# Nanobody replacements against a putative transcriptional regulator from Fervidobacterium

Target, a putative transcriptional regulator from Fervidobacterium (possibly one domain of it): MRRKCACQHRGEGHHGPHICEQIGFSVGDYLTAVILKELSKKPMHGYELYDKISQAEYYPFKHDQSVIYSLLRKLNAHGLVSYSLQEGNGGLRKVYEITEEGLKYLEQLVEYISRLKQAFDLFLNA

Starting nanobody, numbered sequentially along the chain: QVQLVESGGGLVQAGGSLRLSCAASGRTDGTLYTGWFRQAPGKEREFVAAISRGGGLTYYADSVKGRFTISRDNAKNTVYLQMNSLKPEDTAVYYCAALRYINLGNPSEYVQYWGQGTQVTVSS

The two are predicted to dock like this:
């Protein structure tokens, strides 16, 4: 996960990955927000998550399944998602879930998206 | 371990407004949302609205979109449901709920705690 942060360090915002003052907001940052938002709705295995994102109107971009699994690994390594093994067709499968730190991170991404929306509105009307 | 106390219910004329409050006390990690459900006599309890712990994500049942607004005050650990343009069909007991997840296909699936409910009656 690429992070560039100019935040103050002490106090809030120092738990897990930081989004204090992002220098940019990539398509990968948006896909991360989409993954976390869908996982805040319910736990899912990776294929189910891929399928839901592929059908989501708020994410109209194509991506392959490997991008989703790569992001899930990174999010898990940062403590933003976790998984458990559950029985499914064909054996055990990883079922991913958002952590509390993942929700905090999602809230930060949502705030940044809101700021971008306002900027885009102003740009389009300027 | 979480206690949810609703307030603000009552009798109101159709077209009127009412604000419900849900004060949470106690401690549990793992609840990601606070929401409202309602149950009219003889009907199943149904989802109304939910808000994430940080306040940035909100969800509404189609029947209340545009009329109801959920919000929160983190300093008071309180969630509000502002209900405008009330209709007799909104008459129900309103329950605050704390949820681990918000499965919009089955919103009650991950409810961990319920409040006791507060009556809202909308007269014609």
């Amino acid at each position: 996960m690429r992070r560039k942060c100019a935040c103050q360090h002490r106090g809030e915002g120092h738990h897990g990955p930081h989004i204090c003052e992002q220098i940019g907001f990539s398509v990968g940052d948006y896909l991360t927000a989409v993954i976390l938002k869908e996982l805040s709705k319910k736990p899912m295995h990776g294929y189910e998550l891929y399928d839901k994102i592929s059908q989501a109107e708020y994410y109209p971009f194509k991506h392959d399944q490997s991008v989703i699994y790569s992001l899930l690994r990174k999010l898990n390594a940062h403590g933003l998602v976790s998984y458990s093994l559950q029985e499914g067709n064909g054996g055990l499968r990883k079922v991913y879930e958002i952590t509390e730190e993942g929700l905090k991170y999602l809230e930060q991404l949502v705030e940044y998206i809101s700021r971008l929306k306002q900027a885009f509105d102003l740009f389009l009307n300027a | 371990q979480v206690q949810l106390v609703e307030s603000g219910g009552g009798l109101v004329q159709a077209g009127g407004s009412l604000r419900l409050s849900c004060a949470a006390s106690g401690r549990t990690d793992g609840t990601l949302y606070t929401g409202w459900f309602r149950q009219a006599p003889g009907k199943e309890r149904e989802f109304v609205a939910a808000i994430s712990r940080g306040g940035g994500l909100t969800y509404y049942a189609d029947s209340v979109k545009g009329r109801f607004t959920i919000s929160r005050d983190n300093a008071k650990n309180t969630v509000y449901l502002q209900m405008n343009s009330l209709k007799p069909e909104d008459t129900a007991v309103y329950y605050c709920a704390a949820l681990r997840y918000i499965n919009l296909g089955n919103p009650s699936e991950y409810v961990q705690y319920w409040g006791q409910g507060t009556q809202v009656t909308v007269s014609s």

Every structure and every binding outcome described here is computed, not measured.

## I102L

Affinity for the target after I102L: predicted unchanged. Binder residue I102 sits in CDR3, where its backbone hydrogen-bonds with the backbone of target residues S40 and K41 and its side chain rests against K41. L102 keeps the backbone pairing with S40 but loses the K41 contacts, and binder Y59 also loses its contact with K41. Leucine and isoleucine are similar in size and greasiness, which probably explains why so little changes. The parent stays as it was.

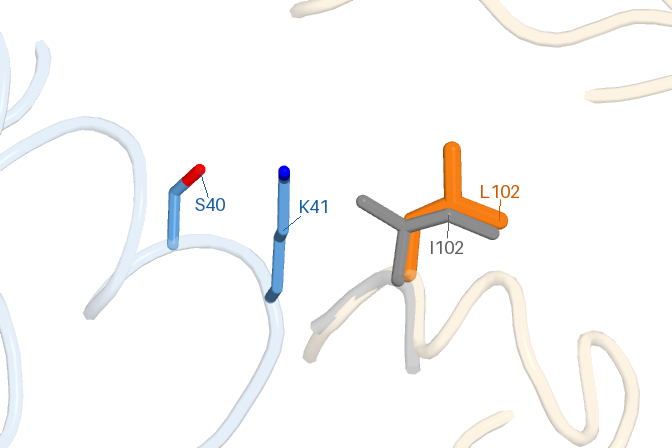
Close-up of I102L, with the old side chain in gray, the new one in orange and target residues S40 and K41 in blue. Here and below, any dashes link polar atoms that lie close in one sampled model; the discussion ignores those that don't recur across predictions.

## G54D/Y59V

G54D/Y59V, applied to this binder, is predicted to yield a much looser binder of the target. Both positions are in CDR2. In the parent, the backbone of G54 hydrogen-bonds to target E107, and Y59 lies against target K37 and K41. The modelling does not settle on a reliable placement for this mutant, so its new contacts cannot be read. One plausible problem is that D54 brings a negative charge towards the negative E107, but the pair of replacements leaves the blame unassigned. Neither is kept.

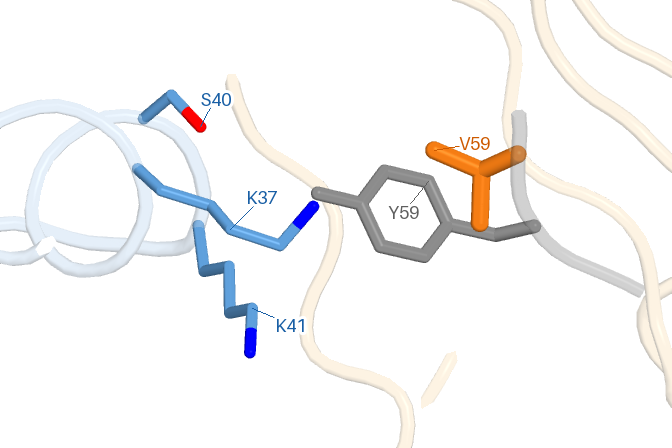
Close-up of Y59V, with target residues K37, S40 and K41.

## Y33T/G54K

The Y33T/G54K mutant, set against the parent, is predicted to be a far weaker binder of the target. Y33, in CDR1, rests on target S40 and hydrogen-bonds to it; G54 again supplies its backbone hydrogen bond to E107. Here too the predicted placement is unreliable. K54 carries the charge that should suit E107, so charge alone does not account for the trouble at position 54. Aspartate and lysine do share one feature, a side chain where glycine has none, and that bulk may be unwelcome. T33 also gives up an aromatic ring, and the two effects cannot be separated. The parent is unchanged.

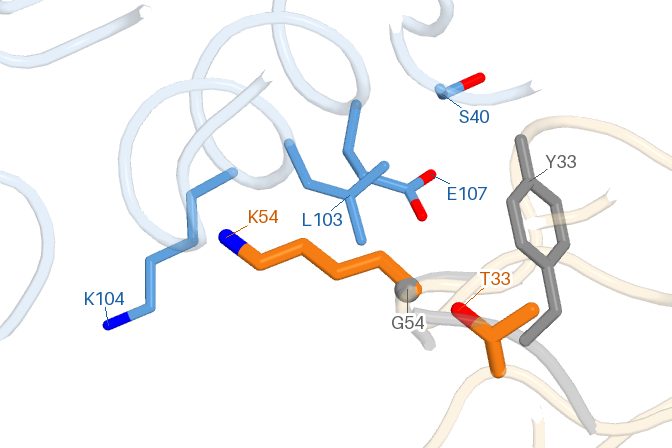
Close-up of Y33T and G54K, the mutant laid onto the parent's pose, with target residues S40, L103, K104 and E107.

## G56K/Y101S

With the target bound by the G56K/Y101S mutant, the prediction is that it associates far less readily than the parent. In the parent, the backbone of G56 in CDR2 hydrogen-bonds to E107. Y101 in CDR3 covers target S40, K41, K42 and P43 and hydrogen-bonds to E97. In the mutant, K56 has no lasting contact with the target, and S101 makes only slight contact with S40, L103 and L106. The whole binder also sits differently on the target. Serine is far too small to replace tyrosine's broad surface, a likely contributor, though K56 changes at the same time. Both replacements are dropped.

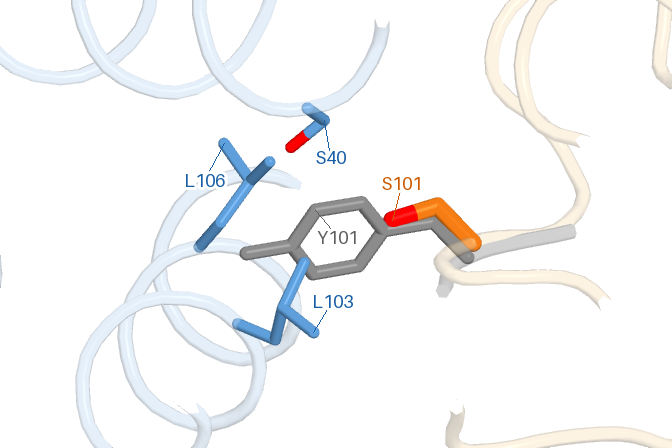
Close-up of Y101S, the old binder laid onto the new pose, with target residues S40, L103 and L106.

## S52R/R100L

Flagging S52R/R100L: probably much looser than the parent, according to the modelling. S52, in CDR2, hydrogen-bonds to target E107, while R100, in CDR3, forms a salt bridge with target E97. The mutant has no dependable predicted placement, so what R52 and L100 do at the interface is unknown. Leucine has no charge with which to answer E97, and arginine is much larger than the serine it replaces. Either could matter, and this mutant cannot say which. The parent carries on without them.

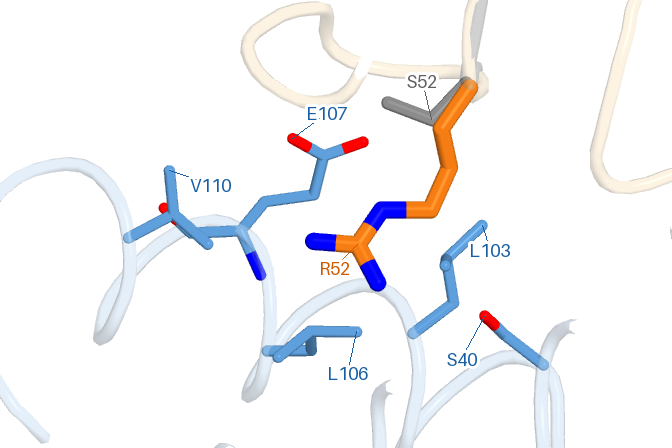
Close-up of S52R, the mutant laid onto the parent's pose, with target residues S40, L103, L106, E107 and V110.

## Q112L

Against the target, Q112L makes for a better binder, by prediction. Position 112 lies towards the end of CDR3, and neither the glutamine nor the leucine has a lasting contact with the target. The contacts therefore do not explain the gain. An effect within the nanobody itself is possible, but nothing here shows one. Q112L is carried forward, and the parent now contains it.

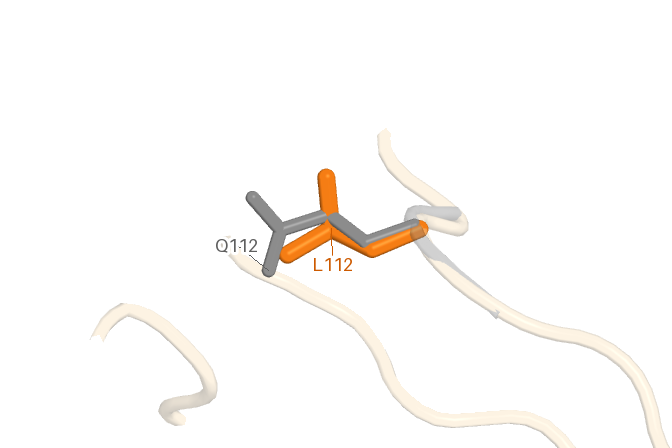
Close-up of Q112L, with no target residue near enough to be drawn.

## Y33M

Affinity for the target after Y33M: predicted to be strongly reduced. This replacement stands alone, so the result belongs to position 33. Tyrosine rests on S40 and hydrogen-bonds to it, whereas M33 only grazes S40 and L103. The backbone hydrogen bonds from G30 to E100 and from G56 to E107 disappear as well, so the disturbance reaches beyond CDR1. Methionine is greasy but has neither an aromatic ring nor a hydroxyl, and it seems a poor stand-in. Y33 remains in the parent.

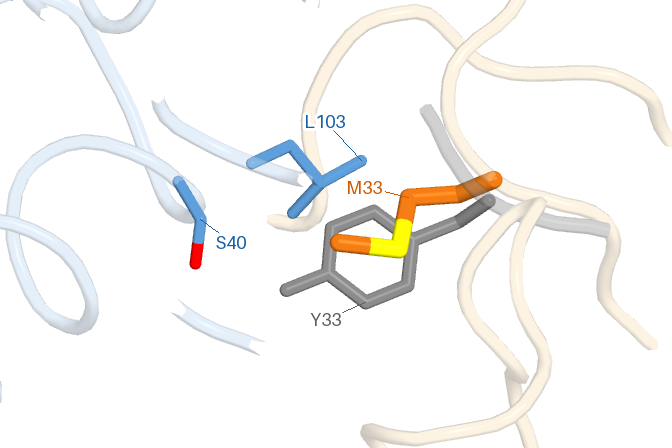
Close-up of Y33M, with target residues S40 and L103.

## G56T/Y101I

G56T/Y101I, applied to this binder, is predicted to yield a looser binder of the target. T56 has no lasting target contact, in place of the backbone hydrogen bond that G56 makes to E107. I101 leaves the S40 to P43 stretch and the hydrogen bond to E97, and lies against L106 and E107 instead. As with Y101S, the binder adopts a different pose. Isoleucine offers grease but no polar group for E97, which may be part of the cost; T56 could contribute too. The parent is retained.

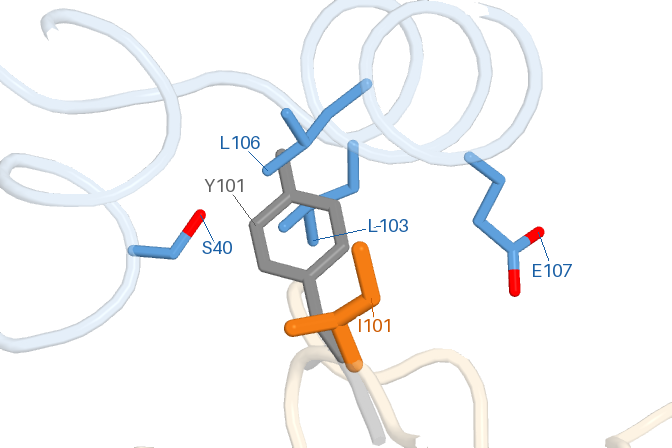
Close-up of Y101I, the old binder laid onto the new pose, with target residues S40, L103, L106 and E107.

## Y59S/Y110F

The Y59S/Y110F mutant, set against the parent, is predicted to be a far weaker binder of the target. In CDR3, F110 keeps the contacts that Y110 makes with target K42 and P43. In CDR2, S59 loses those that Y59 makes with K37 and K41. The backbone hydrogen bonds from G30 to E100 and from G56 to E107 are also lost, while L57 gains contact with E107. Suspicion falls on the small serine, since phenylalanine holds its place, but the replacements were not tested apart. Neither goes forward.

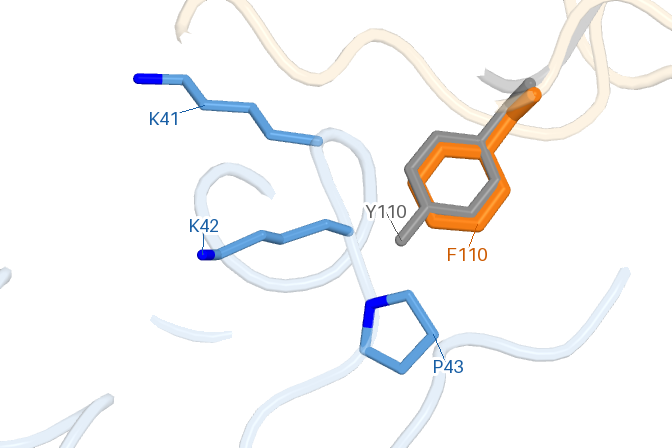
Close-up of Y110F, with target residues K41, K42 and P43.

## N103D

With the target bound by the N103D mutant, the prediction is that it associates as readily as the parent. N103, in CDR3, meets target K41 through a backbone-to-backbone hydrogen bond, and D103 does the same. Because the backbone makes this contact, the side chain probably matters little. The added negative charge, close to target lysines, brings no predicted benefit. The parent keeps its asparagine.

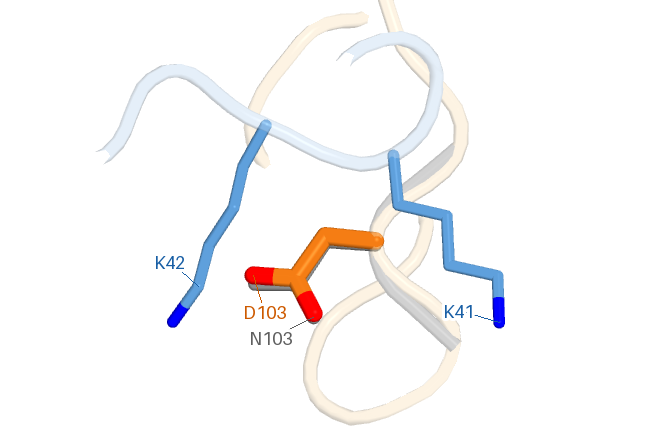
Close-up of N103D, with target residues K41 and K42.

## G30E/R100H

Flagging G30E/R100H: probably looser than the parent, according to the modelling. G30, in CDR1, gives a backbone hydrogen bond to target E100, and R100 forms its salt bridge with E97. Neither E30 nor H100 has a lasting contact with the target, and the backbone pairing of I102 with S40 goes too. A glutamate near E100 invites repulsion, and histidine is a weaker positive partner than arginine. Both are reasonable suspects, and the result does not choose between them. The parent stands.

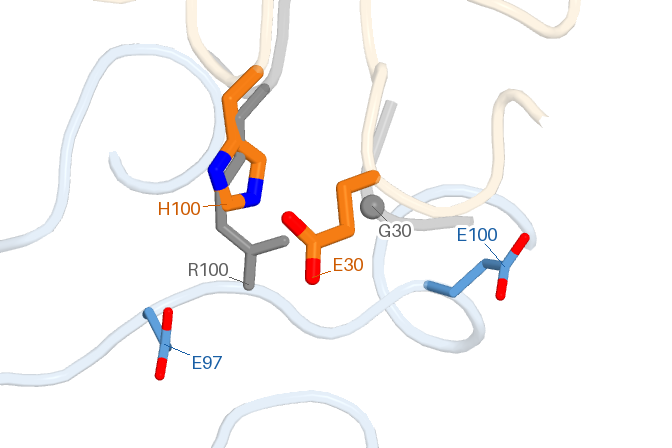
Close-up of R100H and G30E, with target residues E97 and E100.

## R53K/Y59V

Against the target, R53K/Y59V makes for a much worse binder, by prediction. In CDR2, K53 preserves the salt bridge that R53 makes with target E100, as its matching charge allows. V59 has no lasting contact in place of tyrosine's hold on K37 and K41. Elsewhere, G30 loses its backbone hydrogen bond to E100 and Y33 its contact with S40, while L57 gains contact with E107. The loss of the aromatic ring at 59 looks the likelier cause, though R53K is not cleared. Neither replacement is adopted.

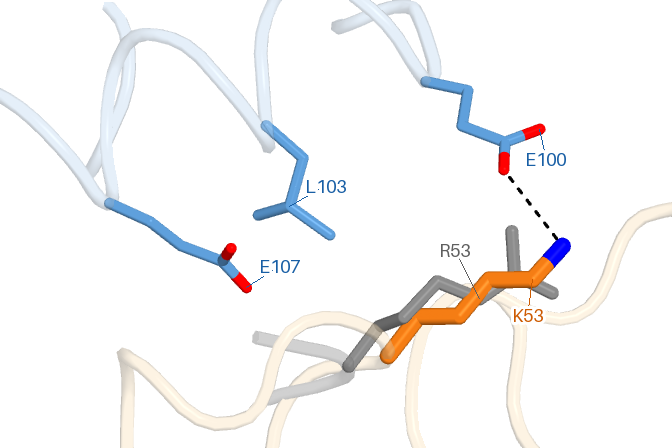
Close-up of R53K, with target residues E100, L103 and E107.

## G56V/I102L

Affinity for the target after G56V/I102L: predicted to be improved. V56 gives up the backbone hydrogen bond that G56 makes to E107, and its side chain settles against E107, V110 and E111 on the target's helix. L102 keeps the backbone pairing with S40 but loses contact with K41, and Y59 no longer touches K37. I102L made no predicted difference in the starting design, so V56, with its greasy surface facing V110, is the likelier source of the gain. That remains an inference, because the parent has changed since. Both replacements join Q112L in the new parent.

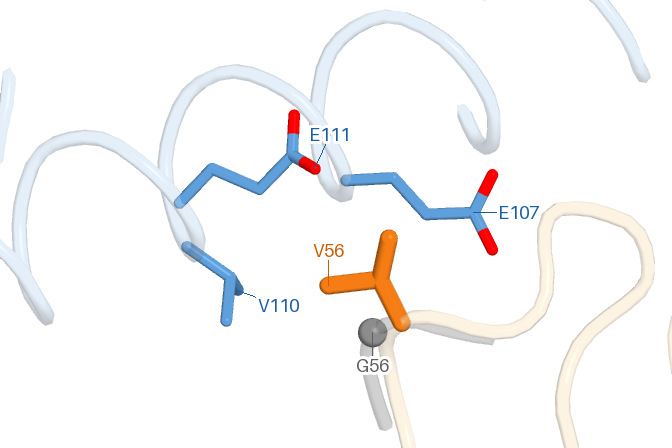
Close-up of G56V, with target residues E107, V110 and E111.

## R53S/G55L

R53S/G55L, applied to this binder, is predicted to yield a much looser binder of the target. R53 forms a salt bridge with E100, and the neighbouring G55 gives a backbone hydrogen bond to E107. In their place, S53 has only faint contact with L103 and E107, and L55 only faint contact with E107. Serine has no charge to pair with E100, a probable cost, but the leucine's share is unknown. The parent keeps R53 and G55.

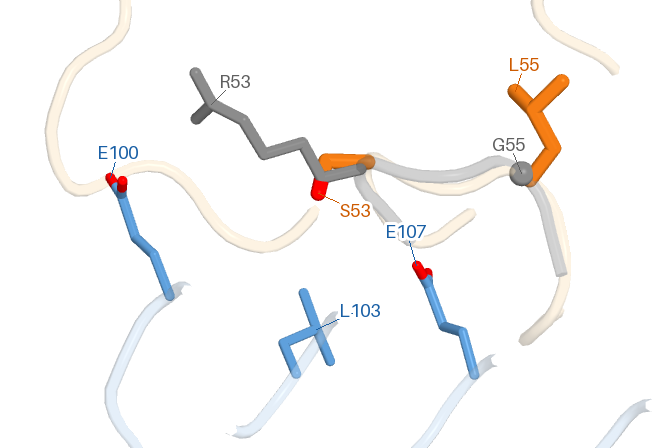
Close-up of R53S and G55L, with target residues E100, L103 and E107.

## S52K/R53P

The S52K/R53P mutant, set against the parent, is predicted to be a far weaker binder of the target. In the parent, S52 hydrogen-bonds to E107 and R53 pairs with E100. The modelling gives no trustworthy placement for the mutant, so its contacts stay unknown. Proline cannot supply the positive charge that E100 meets in the parent, and K52, like R52 before it, puts a long side chain where a small one sits. The two remain entangled. Nothing is carried over.

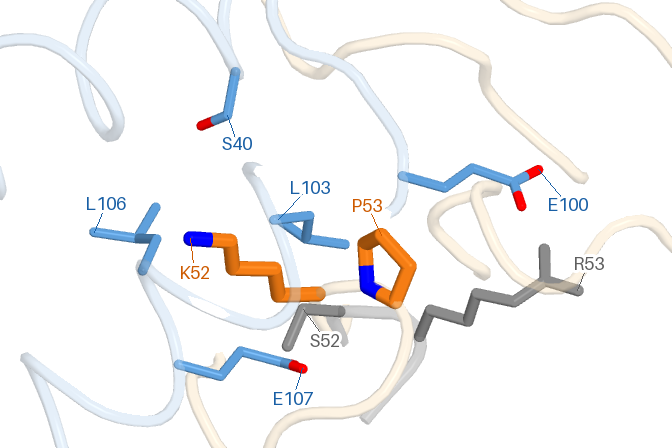
Close-up of S52K and R53P, the mutant laid onto the parent's pose, with target residues S40, E100, L103, L106 and E107.

## T31I/Y33F

With the target bound by the T31I/Y33F mutant, the prediction is that it associates more readily than the parent. Both positions are in CDR1. F33 stays against S40 but loses tyrosine's hydrogen bond to it, and I31, like T31, has only marginal contact with E100. The side chain of R100 gains a hydrogen bond to the backbone of target I98. Position 33 appears to need its aromatic ring more than its hydroxyl, in keeping with the poor showing of threonine and methionine there. How much T31I adds is not known. Both replacements enter the parent.

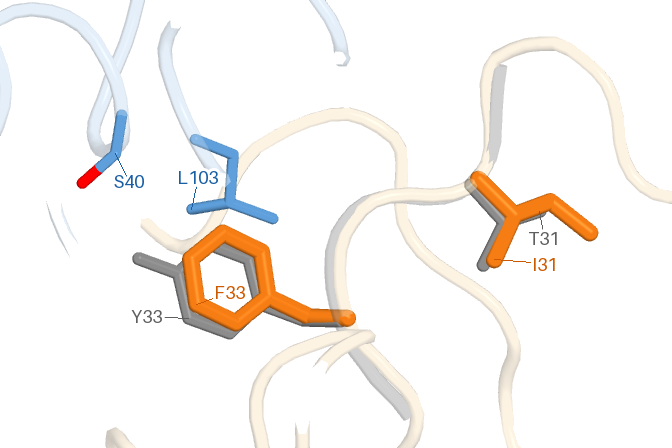
Close-up of Y33F and T31I, with target residues S40 and L103.

## G105S/S108E

Flagging G105S/S108E: probably indistinguishable from the parent, according to the modelling. These CDR3 positions have no lasting contact with the target, before or after replacement. Their distance from the interface is the simplest explanation for the flat result, even with a new negative charge at 108. The parent keeps G105 and S108.

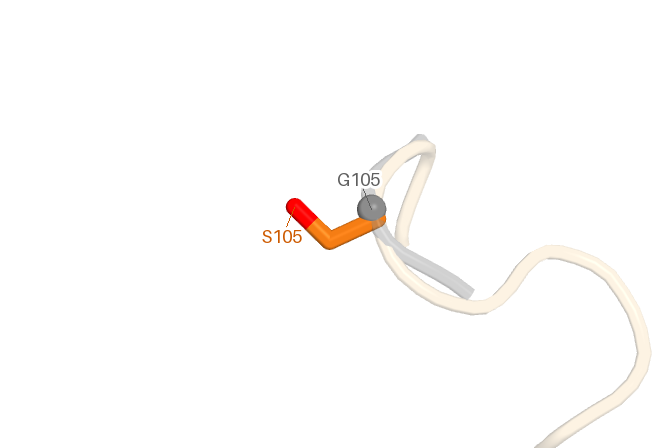
Close-up of G105S, with no target residue near enough to be drawn.

## I31V/L102N

Against the target, I31V/L102N makes for an unchanged binder, by prediction. V31 loses the marginal contact that I31 has with E100. N102 keeps the backbone pairing with S40, just as leucine does, and S52 gains contact with L103. Swapping a greasy side chain for a polar one at 102 has no visible cost, which suggests that the backbone does the work there. The parent is not altered.

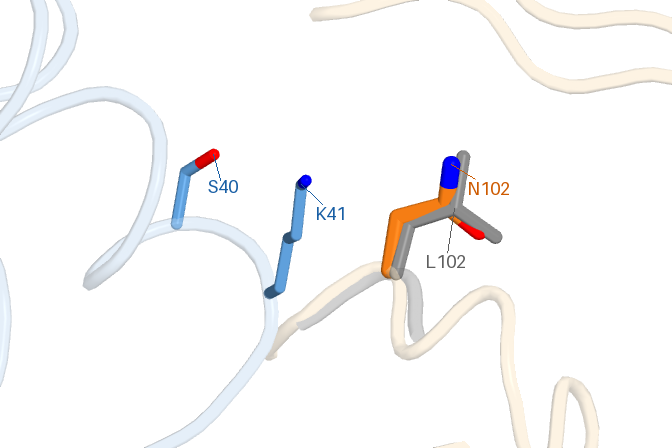
Close-up of L102N, with target residues S40 and K41.

## The best design

The best design is the parent of that last mutant. It carries T31I, Y33F, G56V, I102L and Q112L, and is predicted to bind far more tightly than the starting nanobody.

Best design: QVQLVESGGGLVQAGGSLRLSCAASGRTDGILFTGWFRQAPGKEREFVAAISRGGVLTYYADSVKGRFTISRDNAKNTVYLQMNSLKPEDTAVYYCAALRYLNLGNPSEYVLYWGQGTQVTVSS

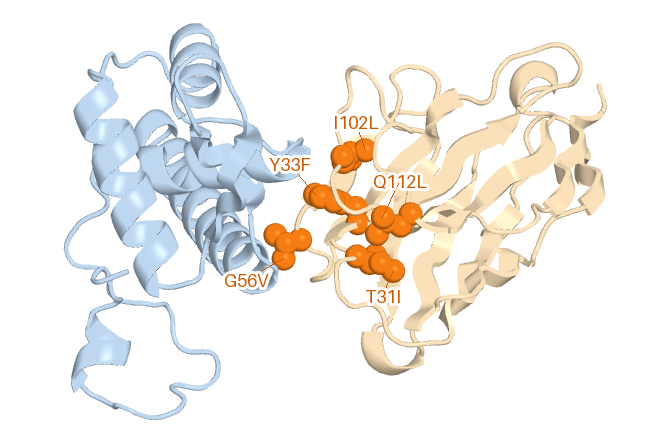
The whole complex, with the target in pale blue, the binder in pale orange and the side chains that differ from the start as orange spheres.

## What this target wants from a binder

The predictions favor a binder that answers the target's acidic residues with positive charge and covers the surface between them with aromatic and greasy side chains.

In CDR3, R100 faces E97 and also reaches the backbone of I98. Leucine and histidine both accompany losses there, though never alone, so arginine is the safer choice. Y101 spans S40 to P43 and hydrogen-bonds to E97; serine and isoleucine both coincide with a shifted pose, which favors keeping tyrosine. At 102, isoleucine, leucine and asparagine all serve, because the backbone makes the lasting contact. Position 103 tolerates aspartate. An aromatic residue at 110 keeps contact with K42 and P43, but its value has not been isolated.

In CDR2, the predictions favor a small residue at 52 and a positive one at 53, facing E107 and E100. Glycine looks best at 54, where side chains of either charge accompany heavy losses, and G55 is best left alone until leucine is tested there by itself. Valine at 56 suits the patch around V110, whereas lysine and threonine find no lasting contact. L57 lies against L106 and V110 and has not been varied. Y59 is less certain: valine and serine both coincide with large losses, yet its own contacts with K37 and K41 fade in better designs without harm.

In CDR1, position 33 calls for an aromatic ring, with phenylalanine at least acceptable and methionine clearly poor. G30 provides a backbone hydrogen bond to E100, and a glutamate there is a doubtful choice.

What to avoid, then, is added negative charge beside E97, E100 or E107, bulk at 52 and 54, and loss of the aromatic rings at 33 and 101. Extra positive charge is no cure-all, since lysine at 52, 54 or 56 never accompanies a gain. Leucine at 112 is worth keeping on the strength of its predicted benefit, even though the contacts offer no reason for it.